The binder in this run, a nanobody, covered a patch of strands and adjoining loops on a cupin 2 conserved barrel domain-containing protein from Methylocella tundrae. The surface mixed charged side chains with hydrophobic ones. Every structure and outcome here came from computer prediction, and none was measured at the bench.

Target sequence: MSRCVRLYSGTDGQSHVEELEWPVGEKRPVRLVHIEESPPGSALDWHVAPCEQYVVTLLGMLEFTTRDGETFILAPGDVLLADDTTGSGHRWRLIDASPWRRMYVEFVRS

Starting nanobody: QVKLQESGGGLVQPGESLTLSCAVSVRLDDLVLLGWYRQAPGKQREMVASISFKDTTTYLDSVKGRFTVSRDNTKNTVKLQMNSLKPEDTAIYYCNARRARRLSSSEYWGQGTQVTVSS

Residues are numbered sequentially along each chain, not by an antibody scheme. At the start, the binder's CDR3 lay along the target's strands, reaching Val17 to Glu19, Thr71, Ile73 and Arg93. Residues from CDR1, CDR2 and the framework met the target's loops at Met61 and Ile95 to Ala97. Each step made one replacement in the best design so far and was judged against that design.

The first step was E107W, which I'd call a heavy loser for predicted binding. The binder's Glu107, in CDR3, had formed a salt bridge with the target's Arg93. Tryptophan offered bulk but no negative charge, and the variant could not be placed reliably on the target. The charge pair probably mattered, although the large ring may also have been hard to fit. Glu107 stayed.

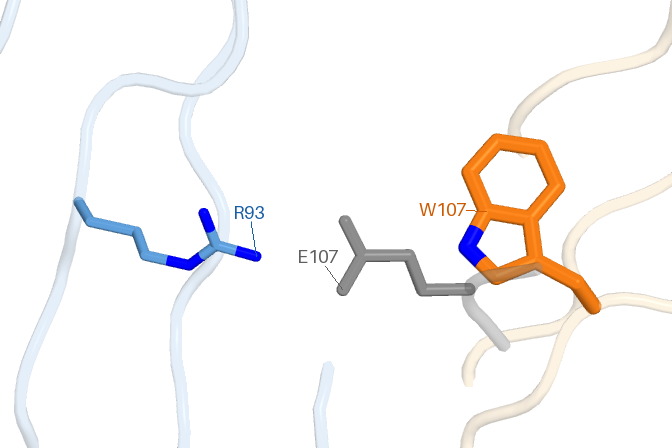
E107W beside the target's Arg93, with the old side chain in gray, the new one in orange and target residues in blue. Dashes in these pictures mark polar contacts in a single prediction; the text counts only contacts that most of the models share.

L103H, applied to this binder, yielded a much looser predicted complex. Leu103 in CDR3 had rested against the target's Val17, Glu18 and Glu19, and with histidine no dependable binding position emerged. Glutamates have hydrocarbon stems beneath their charged tips, so this stretch may have been greasier than its sequence suggested, and a poor home for a polar ring. The replacement was dropped.

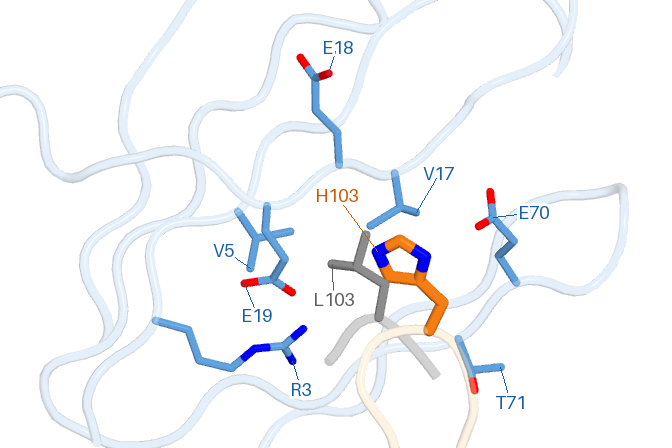
L103H with the target's Val17, Glu18, Glu19 and surrounding residues.

Adding S50M was expected to make binding far weaker. Ser50 in CDR2 had only grazed the target's Asp96 and Ala97, yet the longer methionine left the binder's placement uncertain. A light contact does not always mean spare room, and the target's loop may have been too close to admit more. Serine was kept.

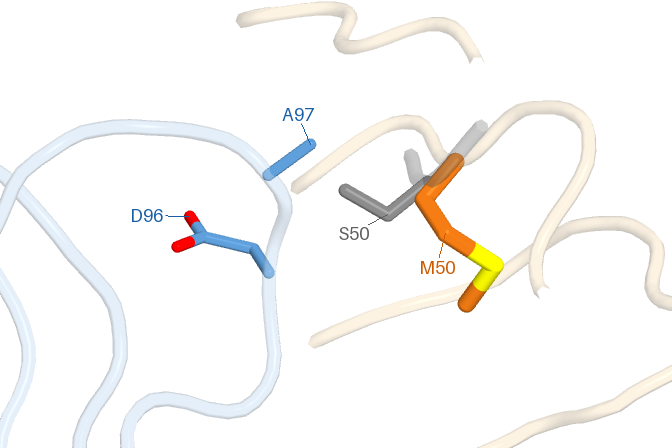
S50M next to the target's Asp96 and Ala97.

Versus the best design so far, S105L was predicted to bind much worse. Ser105 in CDR3 had hydrogen-bonded to the target's Thr71 through both backbone and side chain while leaning on Ile73. The leucine variant had no trustworthy docked structure. Losing the hydroxyl and adding bulk plausibly disturbed this close approach to the strand, and the replacement was discarded.

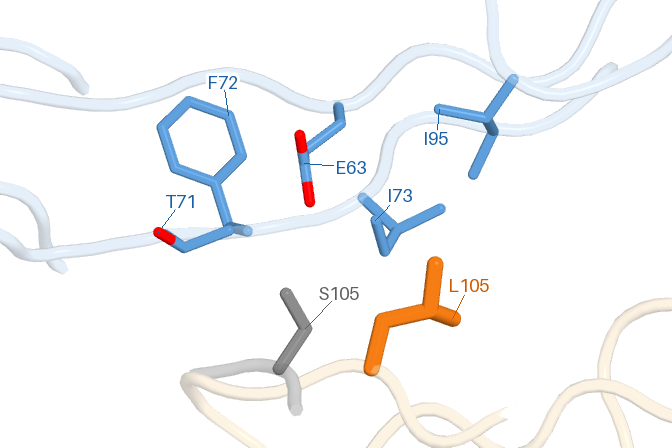
S105L near the target's Glu63, Thr71 and Ile73.

The model suggested that S50Y left affinity far lower than before. Tyrosine retained a hydroxyl, but on a large rigid ring, and serine's light touch on the target's Asp96 and Ala97 gave way to an unresolved interface. As with methionine, crowding seemed likely, so Ser50 remained.

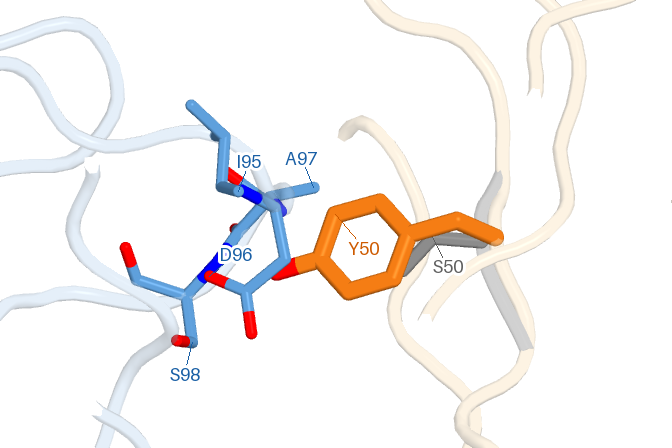
S50Y, laid onto the earlier design's pose, beside the target's Ile95 to Ser98.

I'd count V32W as a major loss in modelled binding. Val32 in CDR1 had just brushed the target's Met61 and Ile73. Tryptophan might seem a natural partner for those hydrophobic residues, but the prediction could not settle on a complex. The ring may have exceeded the available space, and valine stayed.

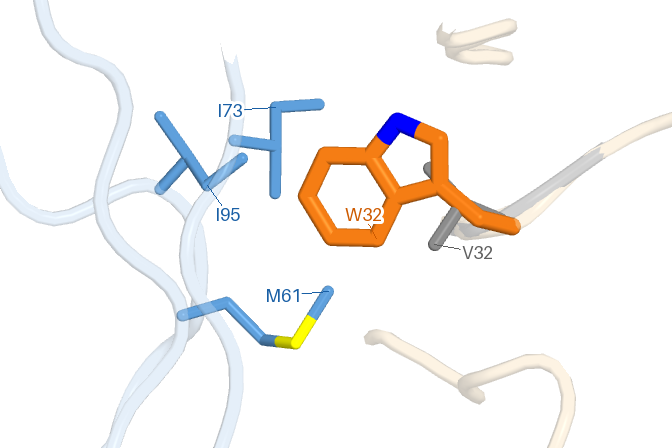
V32W, laid onto the earlier design's pose, with the target's Met61, Ile73 and Ile95.

L103N yielded a far looser binder in the prediction and was set aside. Leucine's contact with the target's Val17 to Glu19 was replaced by no credible arrangement at all. Asparagine is close to leucine in shape but polar, which strengthened the inference that this position needed a hydrophobic surface.

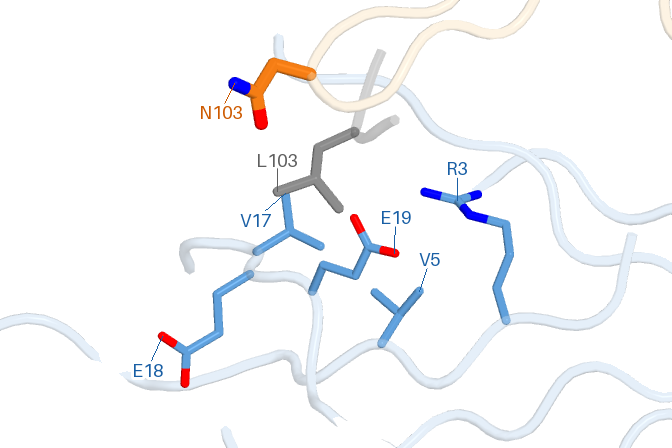
L103N, laid onto the earlier design's pose, near the target's Val17, Glu18 and Glu19.

Adding S50E was also expected to weaken binding sharply. It put a negative charge where serine had skimmed the target's Asp96 and Ala97, and the binder's position again became doubtful. Repulsion from Asp96 may have contributed, but greater size was the feature shared with methionine and tyrosine. Ser50 was retained.

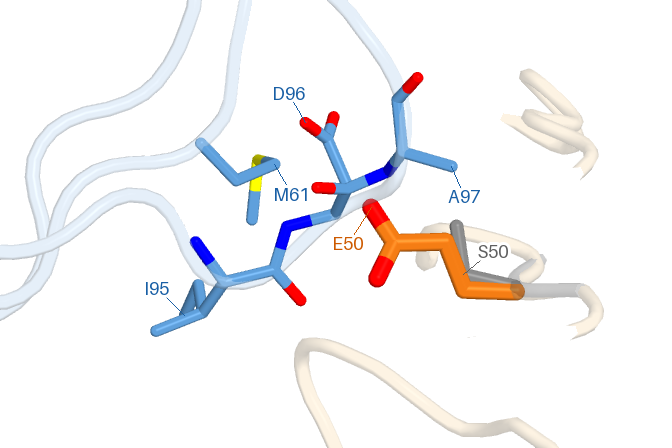
S50E, laid onto the earlier design's pose, near the target's Asp96 and Ala97.

Against the best design so far, R101I was predicted to bind about equally well. Neither arginine nor isoleucine at this CDR3 position made lasting contact with the target, which probably explained why so different a side chain mattered so little. With no clear gain, the starting design remained in place.

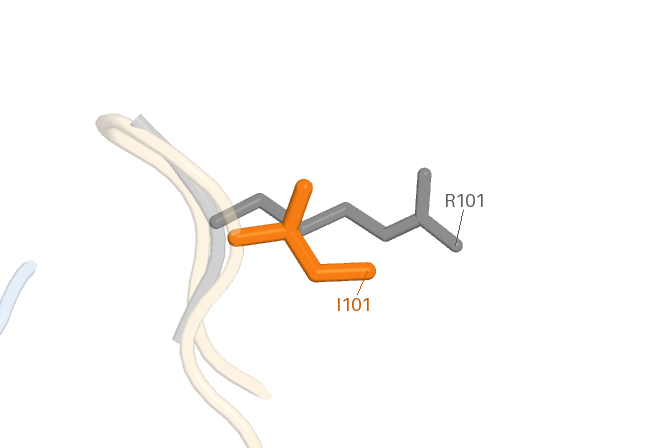
R101I, with no target residue close enough to be drawn.

The model indicated that V32R left affinity much lower, and it was rejected. Valine's faint contact with the target's Met61 and Ile73 gave way to a complex too uncertain to interpret. Arginine brought length and charge to a hydrophobic spot, though its size alone may have sufficed, given the tryptophan result.

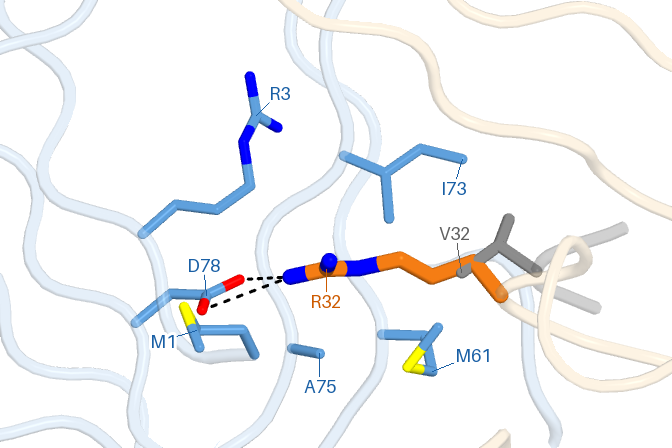
V32R among target residues including Met61, Ile73 and Asp78.

I'd call F53A a winner for predicted binding. Phe53 in CDR2 had only flicked against the target's Met1, and alanine made no consistent contact. The contacts did not explain the gain, though a large ring with little to rest on may have been a liability. F53A was carried forward in the new best design so far.

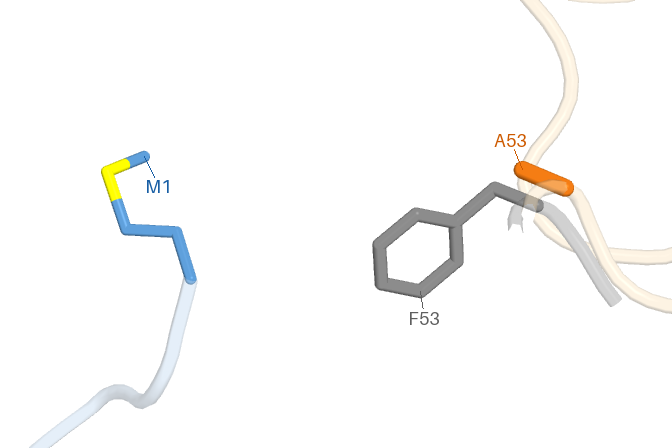
F53A near the target's Met1.

T58N, applied to that design, yielded a much looser computed interaction. Thr58 in CDR2 had nestled against the target's Asp96 and Ala97 and hydrogen-bonded to the backbone of Ala97. Asparagine can also form hydrogen bonds, but the variant found no convincing seat. Threonine's short branched shape probably positioned its hydroxyl and methyl in a way the amide could not copy, and it was kept.

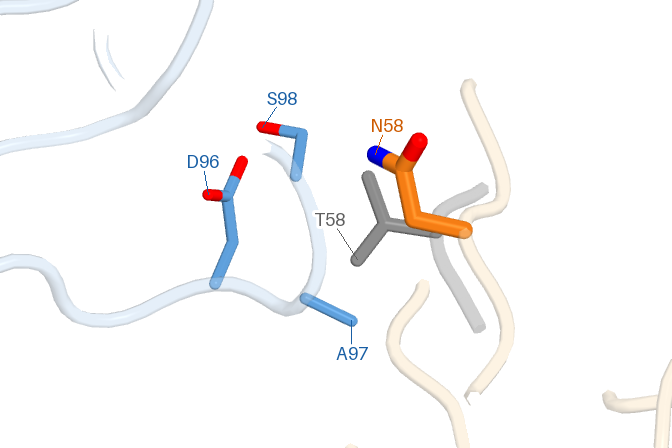
T58N beside the target's Asp96, Ala97 and Ser98.

Adding V32F was expected to make binding weaker. Phenylalanine did press on the target's Met61 and Ile73, which valine had only skirted, but the binder's Arg98 lost its own contact with Ile73. The ring apparently gained its place at a neighbor's expense, showing that more local contact need not improve the whole interface. Val32 stayed.

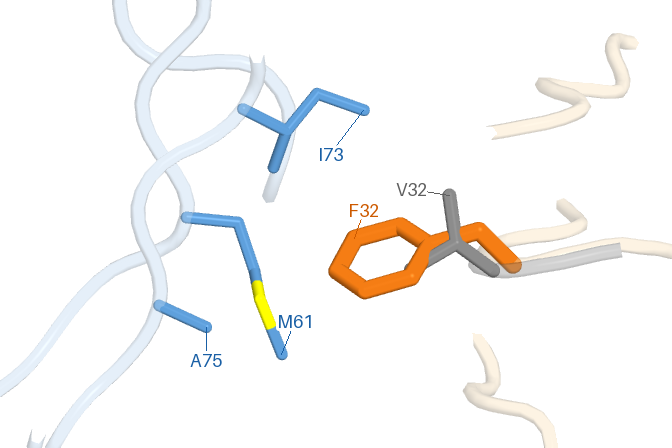
V32F with the target's Met61, Ile73 and Ala75.

Compared with the best design so far, L103F was predicted to bind better. Phenylalanine kept leucine's contacts with the target's Val17 to Glu19 and reached Glu70 and Phe72 as well. Its backbone also hydrogen-bonded to that of the target's Thr71, while the binder's Ser105 gave up its backbone-to-backbone bond there and its contact with Ile73. The broader nonpolar face seemed to fill the site better as CDR3 adjusted. L103F joined F53A.

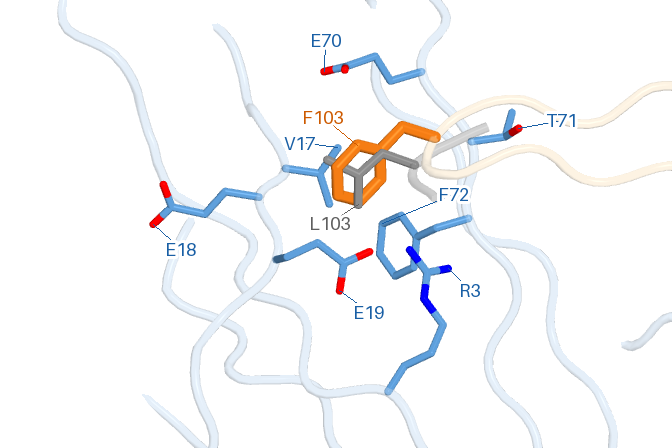
L103F among the target's Val17 to Glu19 and Glu70 to Phe72.

The model suggested that R98I left affinity higher than before. Arg98 in CDR3 had formed a salt bridge with the target's Glu63 and lain against Ile95, but it also sat near the positive Arg93. Isoleucine kept only the Ile95 contact. Relief from like-charge repulsion, along with a hydrophobic partner for Ile95, plausibly outweighed the lost salt bridge. R98I was adopted alongside F53A and L103F.

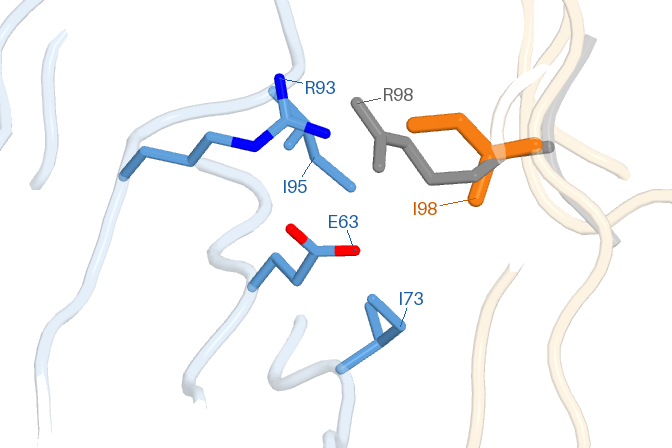
R98I with the target's Glu63, Ile73, Arg93 and Ile95.

I'd rate F103A a severe loss for predicted binding. Alanine preserved the backbone hydrogen bond to the target's Thr71 but no longer covered Val17, Glu18 and Glu19. That pointed to side-chain packing as the main contribution of this position, and Phe103 was kept.

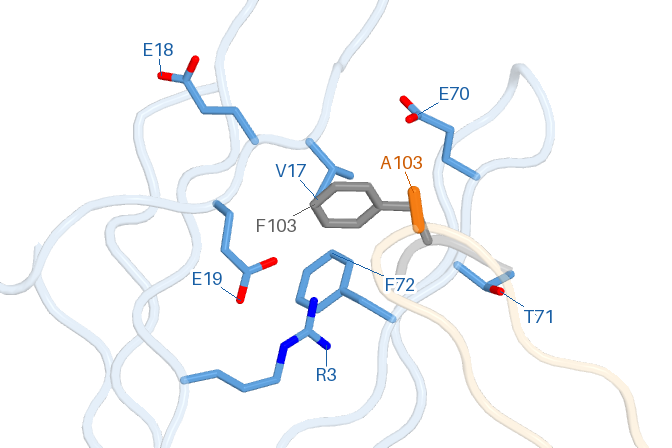
F103A near the target's Val17 to Glu19 and Thr71.

R102K yielded a binder predicted to be roughly equivalent to the best design so far. Like arginine, lysine at this CDR3 position hydrogen-bonded through its backbone to the target's Arg3 and lay against Glu19, but the salt bridge with Glu19 disappeared. That bridge therefore seemed to add little. Lysine offered no clear advantage, so Arg102 remained.

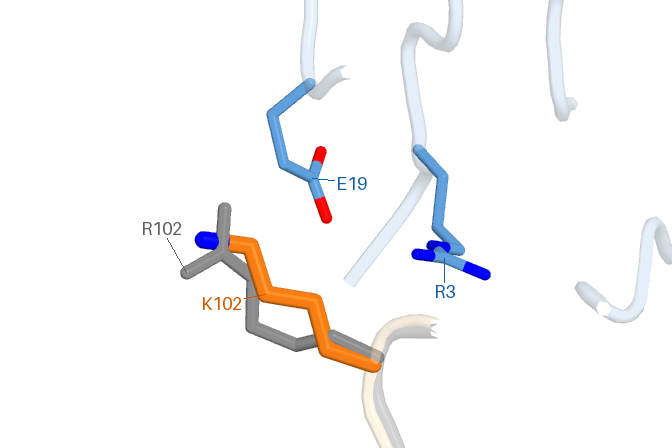
R102K beside the target's Arg3 and Glu19.

The best design overall carried F53A, R98I and L103F. Its interface was modelled with confidence, and it was predicted to bind far better than the starting nanobody.

Final nanobody: QVKLQESGGGLVQPGESLTLSCAVSVRLDDLVLLGWYRQAPGKQREMVASISAKDTTTYLDSVKGRFTVSRDNTKNTVKLQMNSLKPEDTAIYYCNAIRARRFSSSEYWGQGTQVTVSS

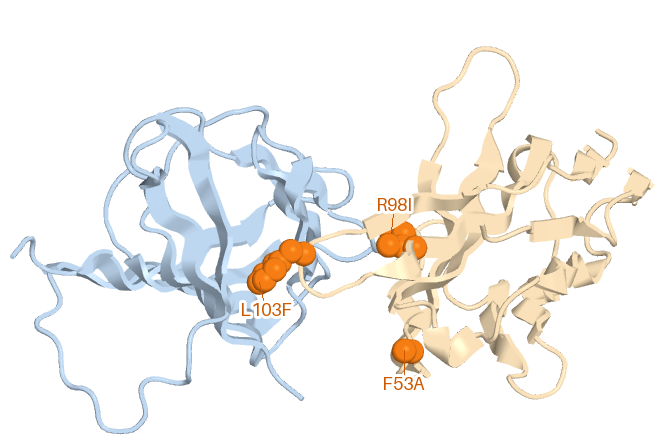
The whole final complex, with the target in pale blue, the binder in pale orange and the side chains that differ from the start as orange spheres.

For this target, the predictions favored a large hydrophobic side chain at binder position 103, lying across the target's Val17 to Glu19. Phenylalanine did best, while polar or tiny residues fared badly. Nearby, the binder's Ser104 and Ser105 hydrogen-bonded to the target's Thr71 in the final model, with Ser105 also reaching Glu63, and serine was strongly preferred to leucine at 105. The target's Arg93 was best served by the acidic Glu107 and by uncharged isoleucine instead of arginine at 98. On the target's Ile95 to Ala97 loop, the predictions favored threonine at 58, accompanied by the binder's Leu33 and Met47, which were never varied.

The changes to avoid were larger side chains at binder positions 32 and 50, where light contacts apparently concealed tight spaces. Position 53 did better with alanine than with phenylalanine, 102 accepted either arginine or lysine, and 101 tolerated a swap from charged to hydrophobic.